# Substitutions in a minibinder against the DnaJ J domain

The target is the J domain of the chaperone protein DnaJ from Rhodopseudomonas sp.

Target sequence: CYYETLEVERNADDSTLKSAFRKLAMKWHPDRNPGDPQCEIKFKEINEAYEVLKDGDKRAAYDRYG

Starting binder sequence: SVILELLKAAEELADSVKAKAKMKNLKKLAKLVDKYAGYLSKSDVRRIQALLSRAEALIKRYDPKDKKLMKQIEDTGFDIFYIIANPQ

Backbone model:
Amino acid sequence: CYYETLEVERNADDSTLKSAFRKLAMKWHPDRNPGDPQCEIKFKEINEAYEVLKDGDKRAAYDRYG
Amino acid sequence: SVILELLKAAEELADSVKAKAKMKNLKKLAKLVDKYAGYLSKSDVRRIQALLSRAEALIKRYDPKDKKLMKQIEDTGFDIFYIIANPQ
């Protein structure tokens, strides 16, 4: 679930999504633990979640078909 | 790391909705981008520099009554953060 990935509620607004992305991107950036596959996986997941949820049309589709 | 330092500076700009910190945070980020340009692609540096110029123009127009202006400043800082976090 993308909302769980970003640690936000399903009704999160744009500002909340951006704040969540910044927090998690800093936490899981590959430079924090170079070569750690868990950081790389997490970072990709965070980016994927944000890319979908930041776009109103993509978010609406995700909410419907999940 | 250099990238984490850049990300922290961009985060400070994106969070700087309070009037007194905005120009200080912008100038700090601009100096770090200039200092560490070699760690970024030329394309990313150009994009970030354009966003820094936009942020400066918005901050110079700052009006606490203008909520759209406040959000535009925050969004510009976030866009810089996003580029640094996802280099091209």

Nothing here rests on measurement; all structures and effects on binding are predicted.

## 1. F81->R

The F81->R variant of the binder is predicted to lose much of its affinity. In the parent sequence, F81 on helix 4 lies against target F21, R22, A25 and M26. With arginine there, the binder cannot be placed on the target with confidence, so its new contacts are unknown. A charged side chain probably suits this largely nonpolar patch poorly, and F81 is retained.

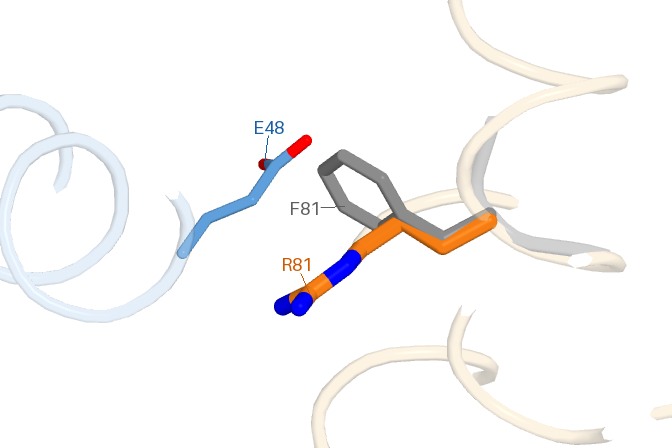
F81->R near target E48, with the old binder laid onto the new pose, the old side chain in gray, the new one in orange and the target residue in blue. The close-ups each come from a single predicted structure, whose polar contacts are dashed; the text follows the consensus of the predictions, so the two can differ.

## 2. I3->D

For I3->D, the model expects binding to fall. I3, on binder helix 1, rests against target H29. Aspartate keeps that contact but brings a negative charge close to target D31, and the likely repulsion may outweigh a new contact between binder A85 and target F21. The parent sequence keeps I3.

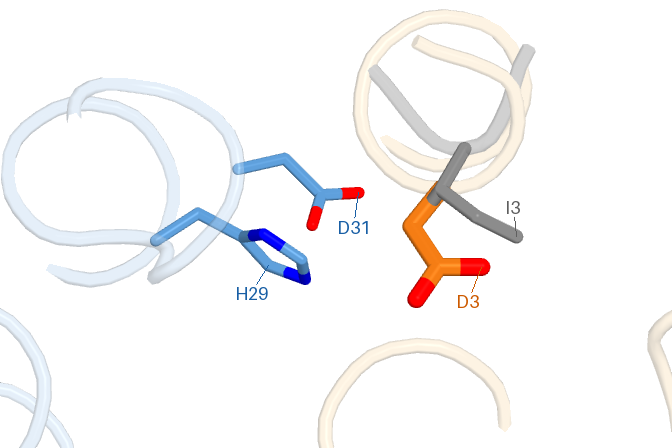
I3->D with target H29 and D31.

## 3. L4->M

Predicted affinity for the L4->M variant goes up. Leucine at this helix 1 position contacts target H29, D31 and R32, whereas methionine contacts M26, H29 and R32. Elsewhere, binder I3 meets target D31, binder E11 settles against target R22, and binder A85 gains a backbone hydrogen bond to target H29, while binder S1 loses its hydrogen bond and packing with D31. The longer, more flexible methionine may let the binder seat more closely. M4 becomes part of the parent sequence.

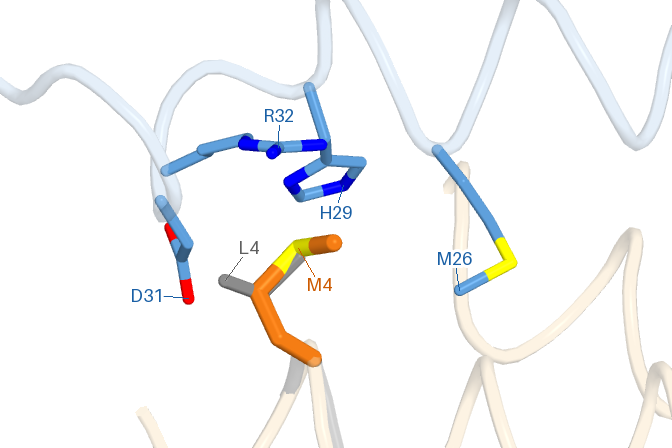
L4->M with target M26, H29, D31 and R32.

## 4. S1->L

The S1->L variant is predicted to lose affinity by a large margin. At the binder's N terminus, both serine and leucine only graze target D31. Farther along the chain, binder E11 loses its salt bridge and packing with target R22, which hints at a shift of helix 1. The contacts at position 1 itself do not explain the drop, and S1 stays.

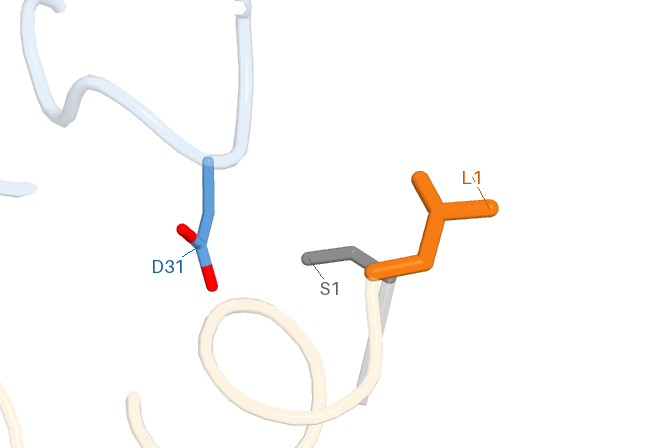
S1->L with target D31.

## 5. K71->H

For K71->H, the model expects weaker binding. K71 on binder helix 4 forms a salt bridge with target D14, although it also lies near the positive target K18. Histidine, shorter and mostly uncharged, makes no lasting contact with the target. The lost charge pair is a plausible cause, and the substitution is not kept.

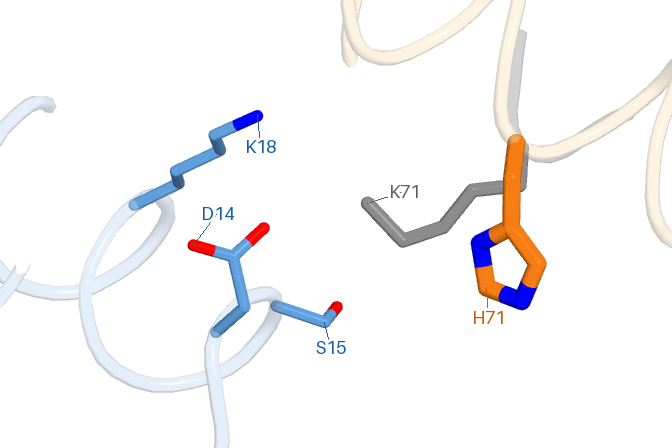
K71->H with target D14, S15 and K18.

## 6. N86->V

Predicted affinity for the N86->V variant stays about the same. N86, in the binder's C-terminal loop, touches target F43 and hydrogen-bonds to target N47. Valine cannot form that side-chain bond and only skims target F21, F43 and N47, which suggests that the bond contributes little net energy. The parent sequence retains N86.

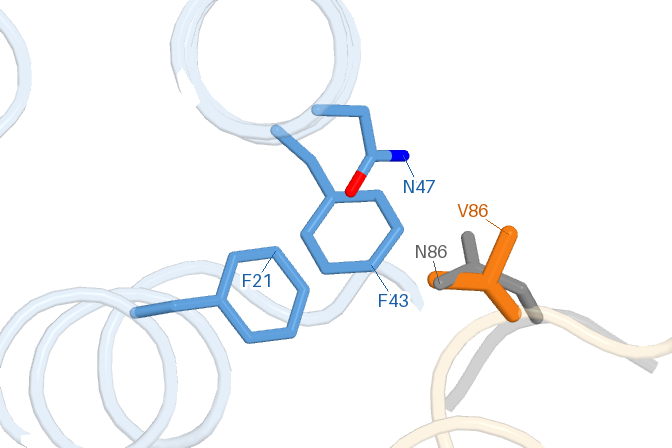
N86->V with target F21, F43 and N47.

## 7. F78->K

The F78->K variant suffers a large loss of predicted affinity. The F78 ring on binder helix 4 sits among target K18, F21, R22 and Y50. Lysine leaves F21 and Y50, hydrogen-bonds to target S15 and S19, and lies along K18, S19 and R22, with its charge close to that of R22.

Binder S1 regains target D31 and binder D79 pairs with target K18, but binder I3, A14 and K71 lose their respective links to target D31, R22 and D14. The new polar contacts appear to be a poor exchange for aromatic packing, so F78 remains.

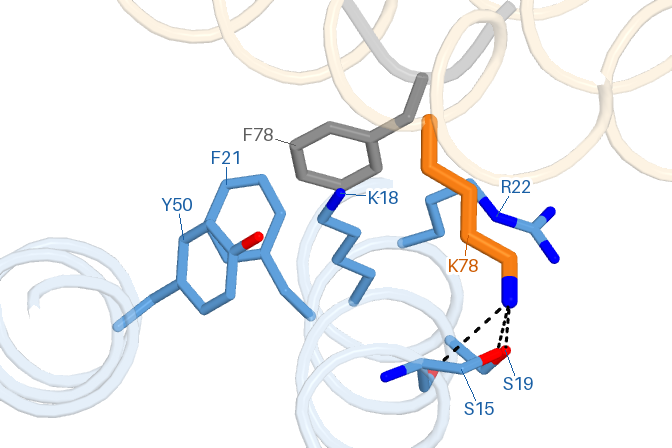
F78->K with target S15, K18, S19, F21, R22 and Y50.

## 8. F81->L

For F81->L, the model expects binding to fall sharply. Leucine still meets target F21 and R22 but no longer reaches A25 or M26, and binder M4 also loses target M26. Nonpolar character alone seems insufficient here, because the smaller side chain covers only part of the surface that the ring spans. The parent sequence is unchanged.

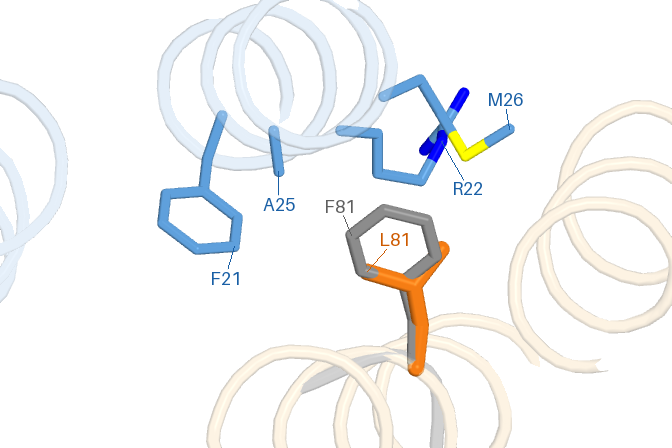
F81->L with target F21, R22, A25 and M26.

## 9. F81->D

Predicted affinity for the F81->D variant goes down steeply. Aspartate forms a salt bridge with target R22 but gives up the ring's packing against target F21, R22, A25 and M26. Target R22 also loses its salt bridge to binder E11 and its packing with binder A14 and F78. Even a complementary charge apparently cannot replace broad nonpolar coverage, and F81 is kept.

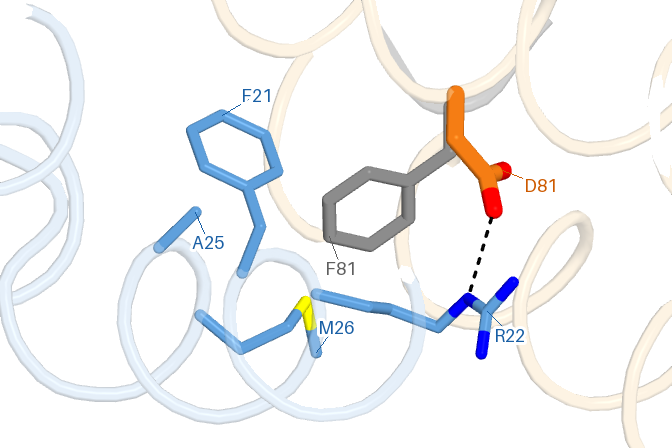
F81->D with target F21, R22, A25 and M26.

## 10. F78->Y

The F78->Y variant is predicted to bind far more weakly. Tyrosine adds only a hydroxyl to the ring that contacts target K18, F21, R22 and Y50, yet no reliable bound arrangement emerges. The hydroxyl may lack room or a hydrogen-bonding partner, but the uncertain structure cannot confirm this. The substitution is set aside.

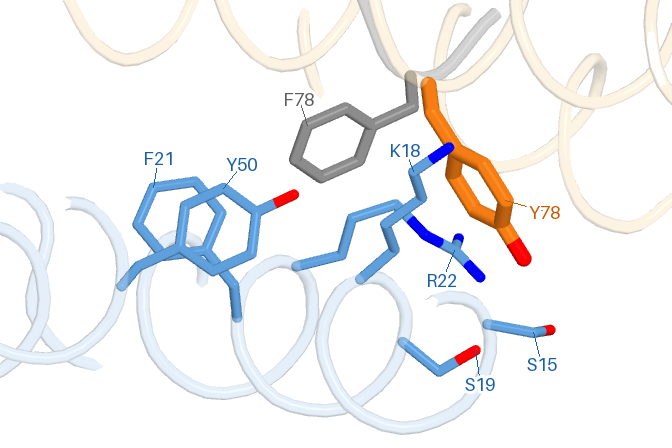
F78->Y with target S15, K18, S19, F21, R22 and Y50.

## 11. E11->N

For E11->N, the model expects binding to rise. E11 on binder helix 1 lies against target R22 and M26 and forms a salt bridge with R22. Asparagine keeps the M26 contact and hydrogen-bonds to R22 instead. Because binder D15 already offers R22 a negative charge, a short neutral amide may serve at a lower cost of burial beside M26. N11 joins M4 in the parent sequence.

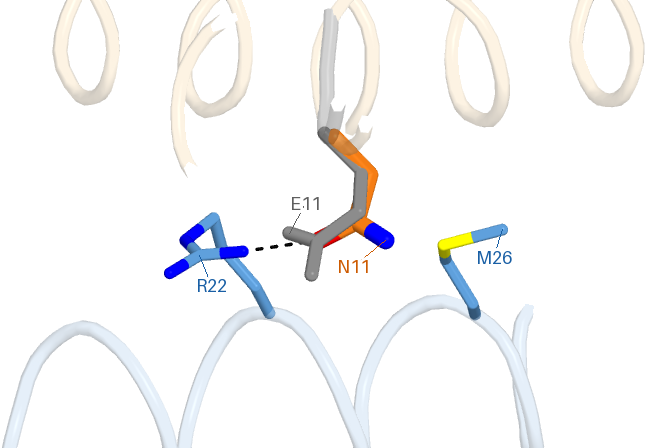
E11->N with target R22 and M26.

## 12. E74->L/A85->S

The E74->L/A85->S variant loses predicted affinity. Both positions are on binder helix 4. E74 touches and hydrogen-bonds to target S15, whereas leucine finds no stable partner. Serine at position 85 preserves alanine's backbone hydrogen bond to target H29, and binder K8 gains contact with target M26. The loss cannot be assigned to either substitution alone, and neither is carried forward.

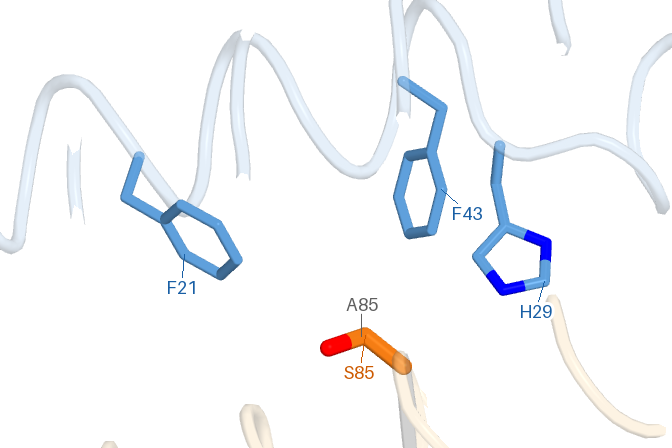
A85->S with target F21, H29 and F43.

## 13. F78->I

For F78->I, the model expects a large fall in binding. Isoleucine keeps contact with target K18 and R22 but misses the aromatic F21 and Y50. Binder M4 and A14 also lose their packing with target R32 and R22, respectively, and binder E74 loses its hydrogen bond to target S15. A branched aliphatic side chain probably lacks the reach and flat shape this site needs. F78 stays in place.

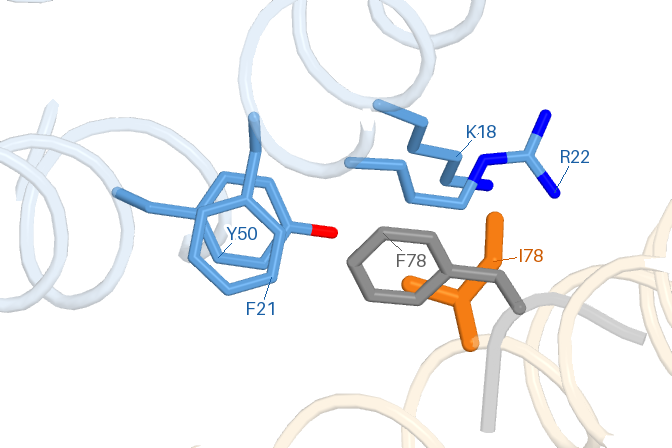
F78->I with target K18, F21, R22 and Y50.

## 14. F78->V

Predicted affinity for the F78->V variant drops greatly. Valine reaches only target K18, and binder E74 no longer rests against target S15. Together with the lysine, tyrosine and isoleucine variants, this suggests a site closely matched to an unmodified phenyl ring. The parent sequence keeps phenylalanine.

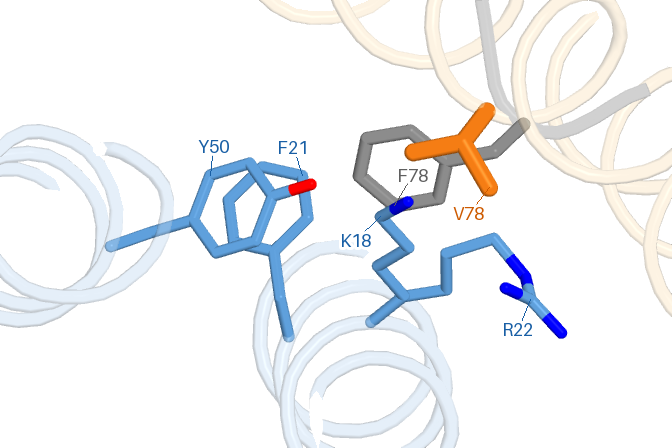
F78->V with target K18, F21, R22 and Y50.

## 15. D75->H

The D75->H variant is predicted to keep roughly the same affinity. D75 on binder helix 4 pairs with target K18 but also sits near the negative target D14. Histidine only brushes K18, so an attraction and a repulsion disappear together and may cancel. Binder K71 likewise loses both its salt bridge to target D14 and its proximity to target K18, which now contacts binder E74. D75 is retained.

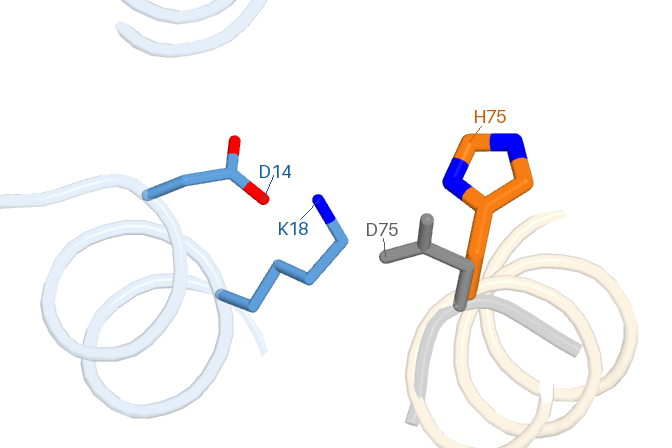
D75->H with target D14 and K18.

## 16. N86->K

For N86->K, the model expects binding to fall. The binder's loop residue loses its hydrogen bond to target N47, and lysine makes only marginal contact with target H29. Valine also lacks that bond without a clear penalty, so the length or positive charge of lysine is the more likely cause. The parent sequence keeps N86.

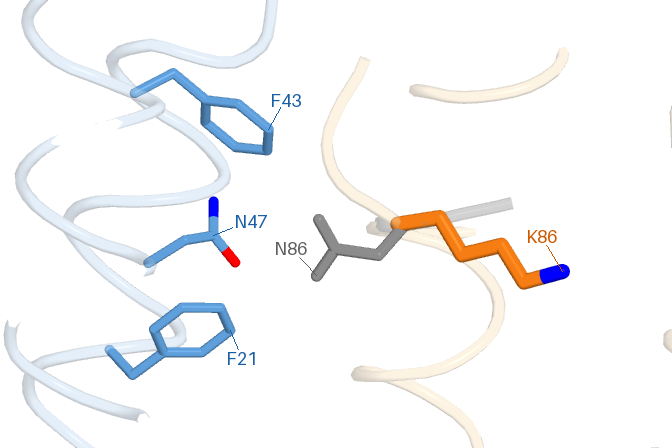
N86->K with target F21, F43 and N47.

## 17. E74->D

Predicted affinity for the E74->D variant is essentially unchanged. The shorter aspartate keeps the negative charge but loses the hydrogen bond and packing with target S15, with no persistent contact in their place. The S15 interaction therefore seems dispensable, and its loss alone is unlikely to explain the E74->L/A85->S result. E74 remains in the parent sequence.

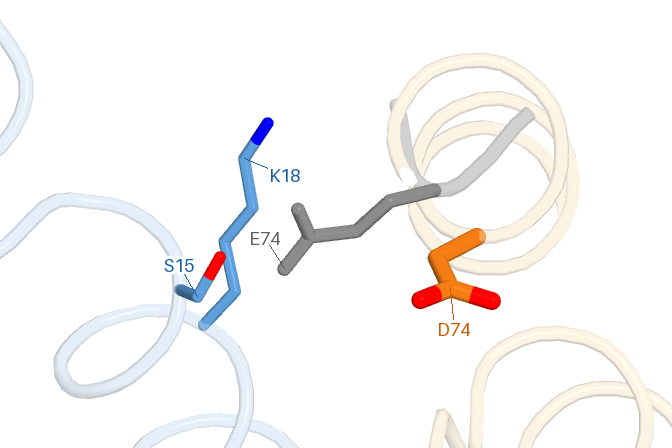
E74->D with target S15 and K18.

## 18. K18->G/K20->E

The K18->G/K20->E variant of the binder is predicted to gain affinity. Binder position 18 lies in a loop and position 20 on helix 2, and neither holds a contact with the target before or after. Binder E74 gains packing with target K18 and comes near the like-charged target D14, while binder Y82 loses contact with target Y50.

These shifts do not explain the gain. Glycine may ease the loop's turn, or a less positive binder may better suit a site bearing lysine and arginine, but the two effects cannot be separated. Both substitutions enter the parent sequence.

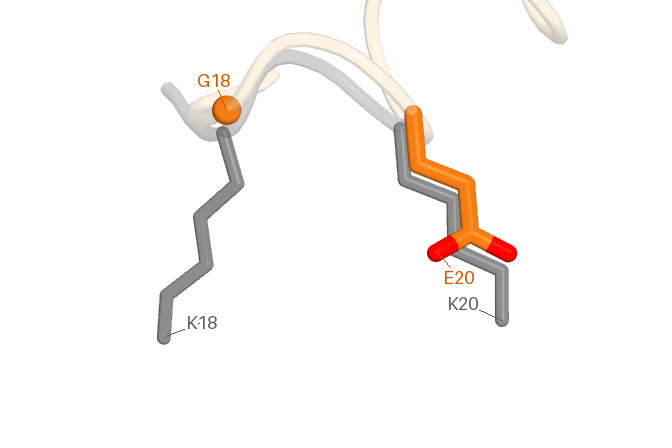
K18->G/K20->E on the binder, with no target residue close enough to be drawn.

## 19. S1->V

For S1->V, the model expects binding to fall substantially. Valine, like serine, has only a glancing contact with target D31, and binder I3 gains contact with target H29, so the interface offers no clear explanation. Since leucine also fares badly here, a small polar residue may help to cap the start of helix 1. S1 is retained.

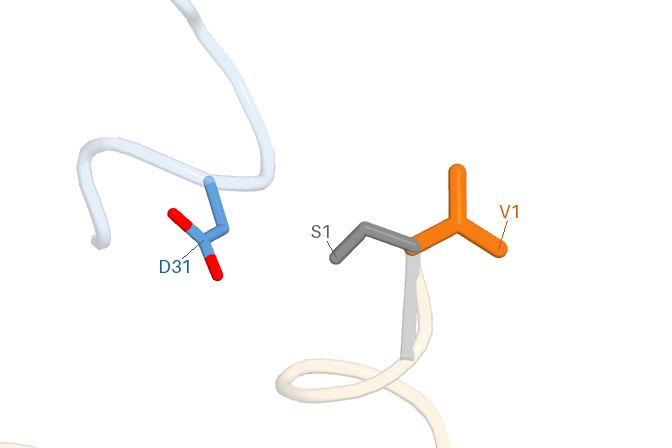
S1->V with target D31.

## Final design

The best design carries L4->M/E11->N/K18->G/K20->E. Its predicted binding is far better than that of the starting sequence, and its interface is modelled with confidence.

Final binder sequence: SVIMELLKAANELADSVGAEAKMKNLKKLAKLVDKYAGYLSKSDVRRIQALLSRAEALIKRYDPKDKKLMKQIEDTGFDIFYIIANPQ

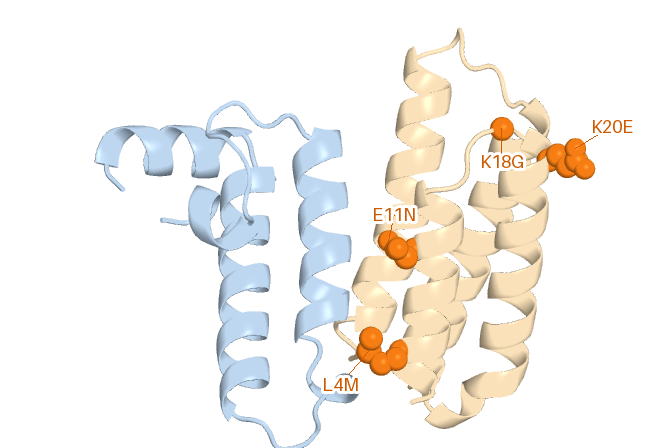
The whole final complex, with the target in pale blue, the binder in pale orange and the side chains that differ from the start as orange spheres.

## What the predictions favor

The predictions favor phenylalanine at binder positions 78 and 81, the core of the interface. F78 fits among target K18, F21, R22 and Y50, while F81 spans target F21, R22, A25 and M26. Every replacement tried, whether charged, aliphatic or, at position 78, tyrosine, carries a large predicted penalty.

On binder helix 1, methionine is preferred to leucine at position 4, where it reaches target M26 as well as H29 and R32. Neutral asparagine is preferred to glutamate at position 11, with binder D15 supplying the salt bridge to target R22. Position 3 favors isoleucine over an acidic residue beside target D31, and position 1 strongly favors serine over leucine or valine despite its minimal contact.

Around the helix 4 core, lysine is favored over histidine at binder position 71, opposite target D14. Aspartate at 74, histidine at 75 and valine at 86 are each tolerated, whereas lysine at 86 and the E74->L/A85->S pair are best avoided. Away from the interface, the predictions favor binder G18 and E20 together over the original lysines.